Mutating an antibody Fv against a PadR family transcriptional regulator

The target is a PadR family transcriptional regulator from Anaerolineales.

Target sequence: MNIKGSLPLLLLHTLSLGPSHGYGIAKEIKRKSQGVLAFSEGTIYPMLHDLENQGLIAAFEEEVKGRTRRYYRLTNAGQKALEKEQQNWQQFTLGVNRVLGEAS

Starting Fv, with heavy (HC) and light (LC) chains each numbered sequentially: VH: EVQLVESGGGVVQPGGSLRLSCAASGFTFSVFSMSWIRQAPGKGLEWVSGINAEGGFTYYRDSVKGRFTISRDNSRKTLYLQMNSLRAEDTAVYYCARDLRNSEDDDGKRYWGQGTTVTVSS VL: DIVMTQTPLSLPVTPGEPASISCRSNQDLSLFGFIGNLEWYLQKPGQSPRLLIYKDSKRASGVPDRFSGSGAGTDFTLRISRVEAEDVGVYYCMQLSYTPYTFGQGTKVDIK

The two are predicted to dock like this:
């Protein structure tokens, strides 16, 4: 299983829970995975730019506590892509578990 | 600062229709998912419907699917709930709610309106 | 649908006393194997619900540090270290891991 290849899925999922900035996304993935998945800013930001160029996320700026920060949100295209990739992941995981002899 | 104001409630007969509105101000409406949540008299809270930021994806509890339609107009900063084929069990206070930011510096507020009352009775 | 079960449904308390409310789901709230998104709300009489805890354990803005949330998977707890008179009302847990989102039945906290 390629964890780095799953980064687009994790980014889209995190943004489906609400808008966030890049550091916030990285921290949320680490928190939700209980530390198993930790990605550097050097990994996260290039992927965010790629997803933005694909129209799957959109950037906006907001002033929070006197500082202007760049946030991202999921677009309709991003939500559609997320749901497709979630279905693909579920089918992949089911198939792997059946090969390994585990209960579904 | 953040305000959500519901309107459009009233008294209707079973089988009737109502359209609820929620006017939003004090935040960037277009970047947040929104929900309708209701509370029947003397009962607990019940999530009814949700919609993503751009409005292309909508979600419903089973008991309202096919009867209720959630929508939004981001240019007018307004959330809607079209309620058709109303039943006595739909009698409730309906709240508009904004979903949270998903970031470390978010103040963790999910904002709710004051609610609008829908009464379905003969 | 995910059923959220709160216990107790009624919790009489004495001011200064600790209080604890349990919320249990009928399914693991992890999404893709990750921790779910559980929230706790307080509804005071005649008011809209107010968020207390989000992301399982984070306190919302303006919520006193006597409130804490813990748990993962199927079992979650809201704790009030020292109940105050202003804490009376109905407490709800809510899961936001899977649509349709669902609330617990509520726990009414009253002064004895």
């Amino acid at each position: 299983m390629n964890i780095k290849g799953s980064l687009p899925l994790l980014l889209l999922h995190t943004l489906s829970l609400g808008p966030s900035h890049g550091y916030g996304i990285a921290k949320e993935i680490k928190r939700k995975s209980q530390g198993v998945l930790a990605f550097s800013e050097g990994t996260i930001y290039p992927m965010l730019h790629d997803l933005e160029n694909q129209g799957l996320i959109a950037a906006f700026e907001e002033e929070v506590k006197g500082r202007t920060r760049r946030y991202y949100r999921l677009t309709n295209a991003g939500q559609k892509a997320l749901e497709k990739e979630q279905q693909n992941w579920q089918q992949f995981t089911l198939g792997v578990n059946r090969v390994l002899g585990e209960a579904s | 600062e953040v305000q959500l104001v519901e309107s459009g409630g009233g008294v209707v007969q079973p089988g009737g229709s109502l359209r609820l509105s929620c006017a939003a101000s004090g935040f960037t409406f277009s970047v947040f998912s929104m929900s309708w949540i209701r509370q029947a008299p003397g009962k607990g809270l019940e999530w009814v419907s949700g919609i993503n930021a751009e409005g292309g994806f909508t979600y419903y509890r089973d008991s309202v699917k096919g009867r209720f339609t959630i929508s939004r107009d981001n240019s007018r900063k307004t959330l809607y709930l079209q309620m058709n084929s109303l039943r006595a069990e739909d009698t409730a206070v309906y709240y508009c709610a904004r979903d949270l930011r998903n970031s470390e510096d978010d103040d963790g507020k999910r904002y709710w309106g004051q609610g609008t009352t829908v009464t379905v009775s003969s | 649908d995910i059923v959220m079960t709160q216990t107790p449904l009624s919790l009489p308390v004495t001011p200064g006393e600790p209080a604890s409310i349990s919320c249990r789901s009928n399914q693991d709230l992890s999404l893709f194997g990750f921790i779910g998104n559980l929230e706790w709300y307080l509804q005071k009489p005649g008011q809209s619900p107010r968020l207390l805890i989000y992301k399982d354990s984070k306190r919302a803005s303006g919520v006193p540090d006597r409130f804490s949330g813990s748990g993962a998977g199927t079992d979650f707890t809201l704790r009030i270290s020292r109940v105050e008179a202003e804490d009376v009302g109905v407490y709800y847990c809510m899961q936001l891991s899977y649509t349709p989102y669902t609330f617990g039945q509520g726990t009414k906290v009253d002064i004895k």

No experimental measurements are involved; all structures and binding effects are computational predictions.

The first candidate, HC Asn102 to Ala with LC Phe32 to Trp, is predicted to bind far more weakly than the starting design. HC Asn102 hydrogen-bonds to the backbone of target Thr14, and LC Phe32 lies against target Leu9, His13, Gln86 and Trp89. Alanine cannot make that bond and tryptophan needs more room, but without a reliable pose neither can be singled out.

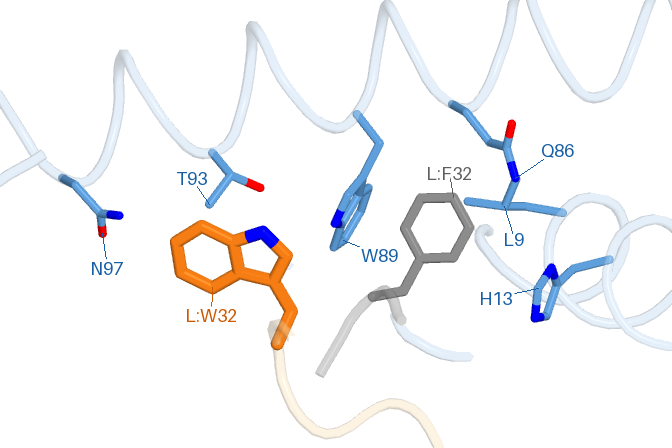
LC Phe32 to Trp, overlaid on the earlier pose near target Leu9, His13 and Trp89, with the old side chain gray, the new orange and target residues blue. Dashes in these pictures mark polar contacts in a single prediction; the text goes by what most predictions agree on, which may be fewer bonds.

With HC Val31 to Ile, HC Tyr59 to Ser and HC Asp105 to Glu, the modelled interface deteriorates sharply. Originally, the valine rests on target Phe60 and Arg73, the tyrosine hydrogen-bonds to target Glu83, and the aspartate engages target Arg69 and Tyr71. The mutations keep much of the chemistry but alter reach, which may matter here. The new contacts cannot be placed with confidence.

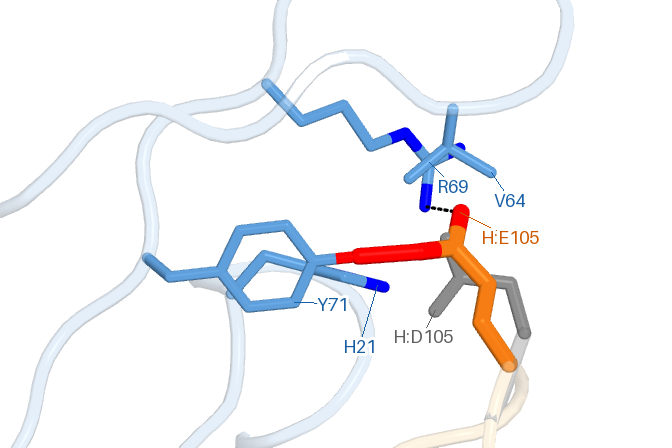
HC Asp105 to Glu beside target His21, Val64, Arg69 and Tyr71.

Combining HC Ser30 to Asp, HC Phe57 to Leu and LC Phe32 to Ser is expected to give a much weaker binder. HC Ser30 has no stable contact to lose, but HC Phe57 covers target Asn76, Gln79, Lys80 and Glu83. Removing its ring along with that of LC Phe32 plausibly costs packing surface on both chains, though no dependable pose confirms this.

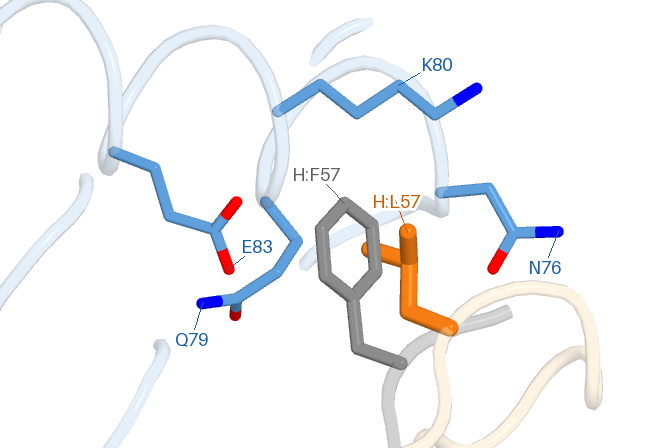
HC Phe57 to Leu beside target Asn76, Gln79, Lys80 and Glu83.

LC Lys58 to Leu is predicted to boost binding and becomes the running best. Neither side chain touches the target consistently, so contacts do not explain the gain. Removing a positive charge in the vicinity of target Arg31 might help.

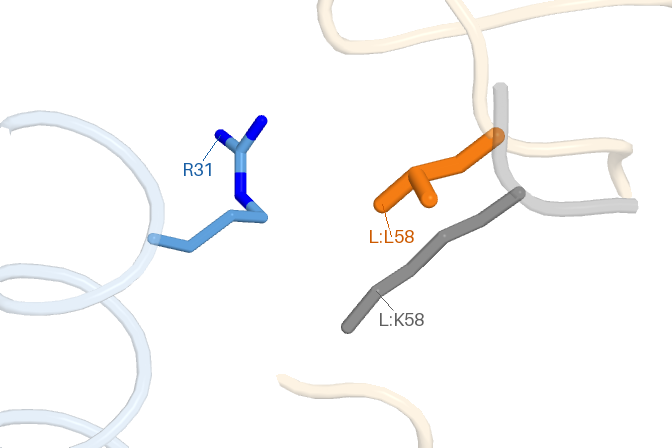
LC Lys58 to Leu near target Arg31.

HC Asn102 to Arg is far inferior by the score and yields no trustworthy pose. Besides bonding to target Thr14, the asparagine fits against target Leu17, Gly18 and Glu28, while its main chain bonds to target Pro19 and Ser20. A long, charged side chain probably suits this close fit poorly.

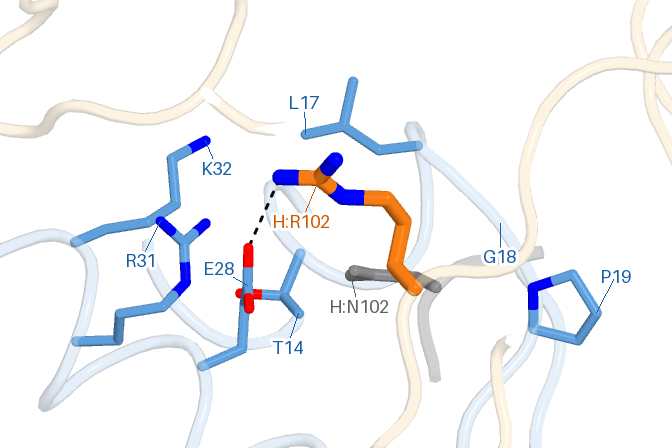
HC Asn102 to Arg near target Thr14, Leu17, Gly18, Pro19 and Glu28.

HC Ser30 to Arg leaves predicted binding about the same and is not adopted. Serine only grazes target Arg73, and arginine brings a like charge close to it. This peripheral position may be exposed enough to tolerate the repulsion.

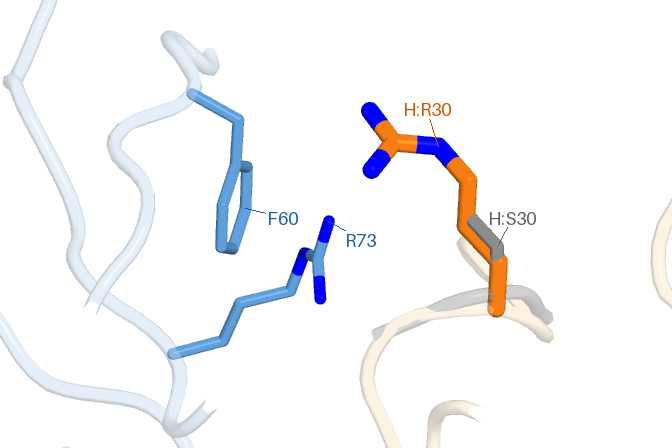
HC Ser30 to Arg beside target Phe60 and Arg73.

The candidate with HC Ser103 to Glu, LC Ile35 to Phe and LC Tyr98 to His is predicted to bind more weakly. Where serine makes only glancing contact, glutamate hydrogen-bonds to target His21 and Tyr71, but HC Asp105 loses its own bond to that tyrosine and its packing on target Val64. The neighboring acids may compete. LC Phe35 lies against target Leu10, His13 and Lys32 without the main-chain bonds that isoleucine makes to the lysine. LC position 98 stays clear of the target.

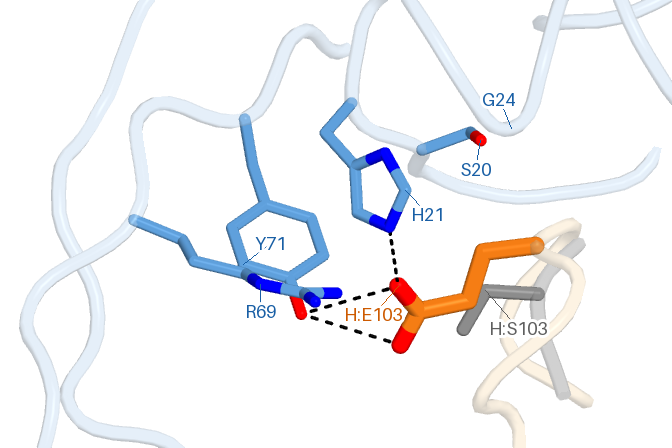
HC Ser103 to Glu among target Ser20, His21, Arg69 and Tyr71.

With LC Leu38 to Phe and LC Thr99 to Gln, the modelled interface improves, and both enter the running best. Neither position has a steady target contact before or after, but LC Lys55 gains a main-chain hydrogen bond to target Arg31. The benefit may come from subtly repositioned loops, and cannot be assigned to either mutation.

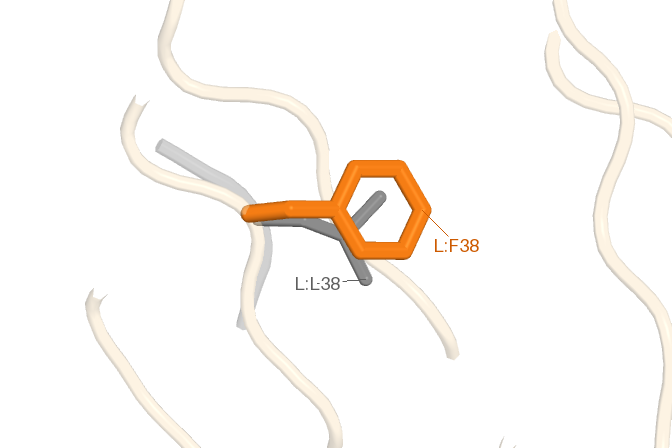
LC Leu38 to Phe, with no target residue close enough to draw.

HC Val31 to Met is predicted to diminish binding greatly, leaving the pose uncertain. Valine sits against target Phe60 and Arg73 on the strands. Methionine is also hydrophobic, but longer and more flexible. Taken with the isoleucine candidate, this suggests a site suited to a compact side chain.

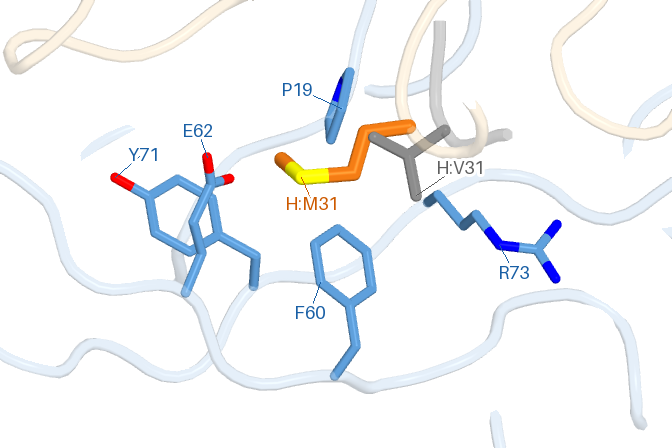
HC Val31 to Met near target Phe60, Glu62, Tyr71 and Arg73.

HC Thr28 to Lys, HC Arg101 to Gly and HC Asn102 to Arg together make what is expected to be a far weaker binder, with no credible pose. The threonine merely brushes target Glu62, whereas HC Arg101 forms a salt bridge with it and leans on target Tyr71. Glycine can do neither, although the arginine at HC 102 could account for the decline by itself.

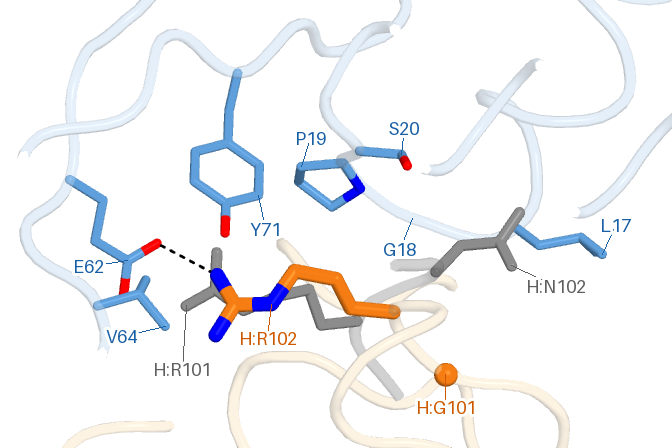
HC Arg101 to Gly and HC Asn102 to Arg near target Pro19, Glu62 and Tyr71.

Pairing HC Ser103 to Glu with LC Ile35 to Phe is inferior by the score. Glutamate again bonds to target His21 and Tyr71, while HC Asp105 and HC Arg101 lose their contacts with that tyrosine. LC Phe35 meets target His13, Ile29 and Lys32, but gives up isoleucine's main-chain bond to the lysine. HC Tyr59 regains its bond to target Glu83, yet the new contacts apparently do not repay those lost.

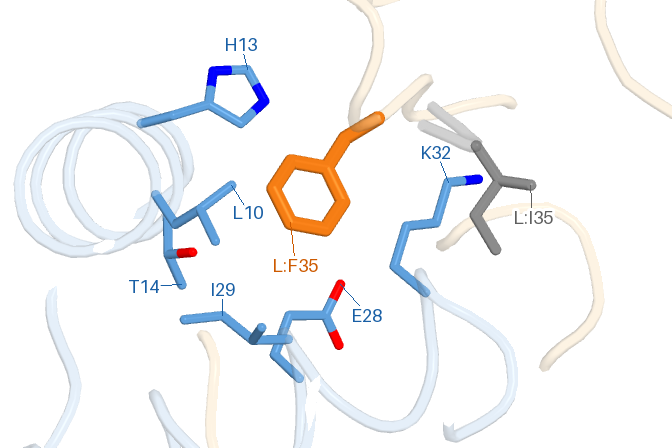
LC Ile35 to Phe near target His13, Ile29 and Lys32, with the old binder overlaid on the new pose.

For HC Leu100 to Arg with HC Ser103 to Asn, the modelled interface deteriorates. Arginine skims target Leu17, Gly18 and Pro19 as leucine does, asparagine keeps serine's packing on target Ser20 and His21, and HC Asp105 even gains a bond to that histidine. The contacts offer no explanation for the loss.

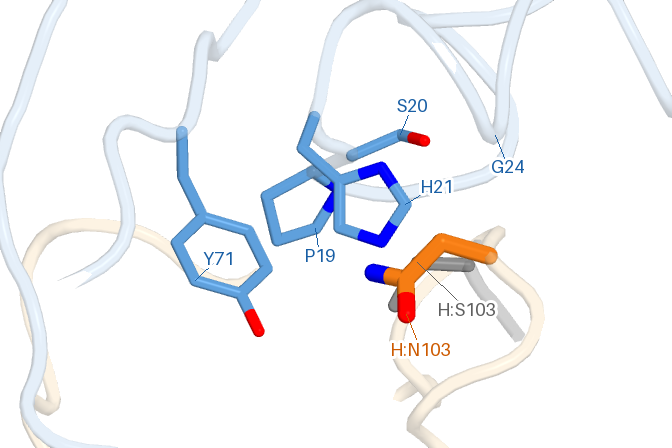
HC Ser103 to Asn beside target Pro19, Ser20, His21 and Tyr71.

HC Asn102 to Arg, now on the running best that carries LC Phe38 and LC Gln99, is predicted to bind much more weakly. The arginine abandons asparagine's contacts with target Thr14 and the following loop, and reaches target Glu62 and Tyr71 instead. HC Arg101 loses those same partners, so the new salt bridge only replaces an existing one.

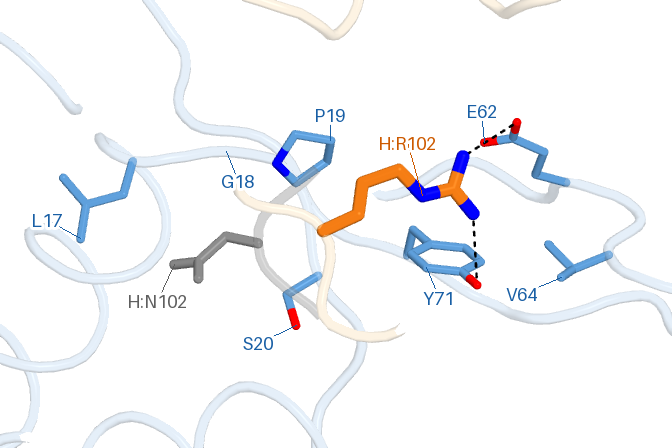
HC Asn102 to Arg near target Pro19, Ser20, Glu62 and Tyr71.

The combination of LC Ile35 to Phe, LC Asp56 to Glu and LC Tyr98 to His is predicted to bind more tightly and becomes the running best. LC Glu56 forms a salt bridge with target Arg31, which the shorter aspartate does not steadily reach. LC Phe35 keeps packing on target Lys32 and makes main-chain bonds to it and to target His13. LC Phe34 moves onto target Leu9, His13 and Gln86, as LC Leu31 and LC Phe32 give up contacts in that area. LC His98 remains off the interface. The salt bridge is a plausible contributor but is not isolated, and the phenylalanine and histidine also occur in candidates that score worse.

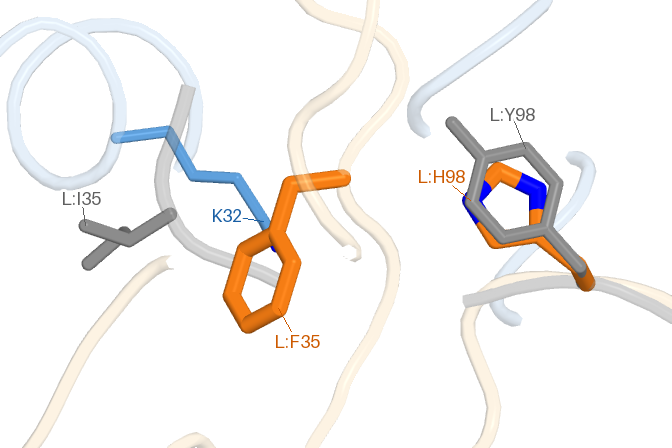
LC Ile35 to Phe and LC Tyr98 to His with target Lys32, the old binder overlaid on the new pose.

On this background, HC Asn102 to Arg is predicted to diminish binding severely. Here arginine retains the packing on target Leu17 and Gly18 and the main-chain bonds to target Pro19 and Ser20, losing only the bond to the backbone of target Thr14. That bond, and the compact amide that makes it, therefore appear important.

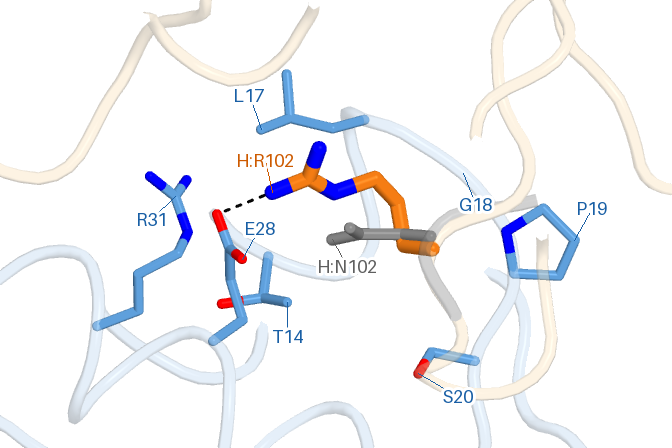
HC Asn102 to Arg near target Thr14, Leu17, Gly18, Pro19 and Ser20.

LC Asn37 to Val with LC Leu96 to Ile is expected to be a weaker binder. Asparagine lightly touches target Leu17, Glu28, Arg31 and Lys32, while valine packs only on the leucine. LC position 96 contacts the target in neither form. A polar residue may suit these charged surroundings better, but the cause is unclear, since HC Tyr59 and LC Phe34 both gain contacts.

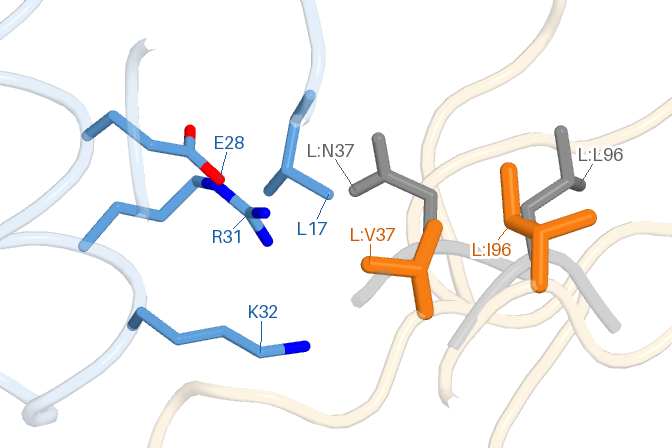
LC Asn37 to Val and LC Leu96 to Ile, with target Leu17, Glu28, Arg31 and Lys32.

The best design overall carries LC Ile35 to Phe, Leu38 to Phe, Asp56 to Glu, Lys58 to Leu, Tyr98 to His and Thr99 to Gln, with HC unchanged. It is predicted to bind far more tightly than the start, and its interface is modelled with confidence.

Best design: VH: EVQLVESGGGVVQPGGSLRLSCAASGFTFSVFSMSWIRQAPGKGLEWVSGINAEGGFTYYRDSVKGRFTISRDNSRKTLYLQMNSLRAEDTAVYYCARDLRNSEDDDGKRYWGQGTTVTVSS VL: DIVMTQTPLSLPVTPGEPASISCRSNQDLSLFGFFGNFEWYLQKPGQSPRLLIYKESLRASGVPDRFSGSGAGTDFTLRISRVEAEDVGVYYCMQLSHQPYTFGQGTKVDIK

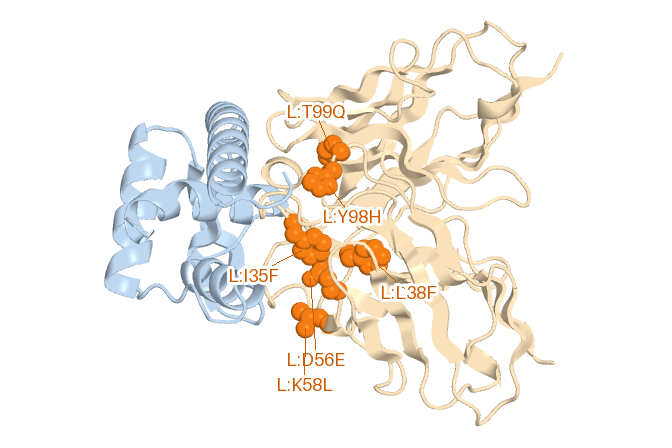
The final complex, with the target pale blue, the binder pale orange and the mutated side chains as orange spheres.

The predictions favor preserving the HC side of this interface, above all the compact amide of HC Asn102 against the backbone of target Thr14 and the small hydrophobic HC Val31 on target Phe60 and Arg73. The favored model also places aromatic rings on the target's helices: HC Phe57 over target Asn76, Gln79, Lys80 and Glu83, LC Phe34 against target Leu9, His13 and Trp89, and LC Phe35 on target Lys32. Its charges are complementary, with HC Glu54, Arg101, Glu104 and Asp105 pairing respectively with target Arg73, Glu62, Lys27 and Arg69, and LC Lys55 and Glu56 with target Glu28 and Arg31.

The predictions argue against arginine at HC 102, longer side chains at HC 31 and, less certainly, enlarging HC Ser103 or removing the interface phenylalanines. They favor exploring LC positions in and around the interface, and checking whether each new bond adds a contact or merely takes a neighbor's partner.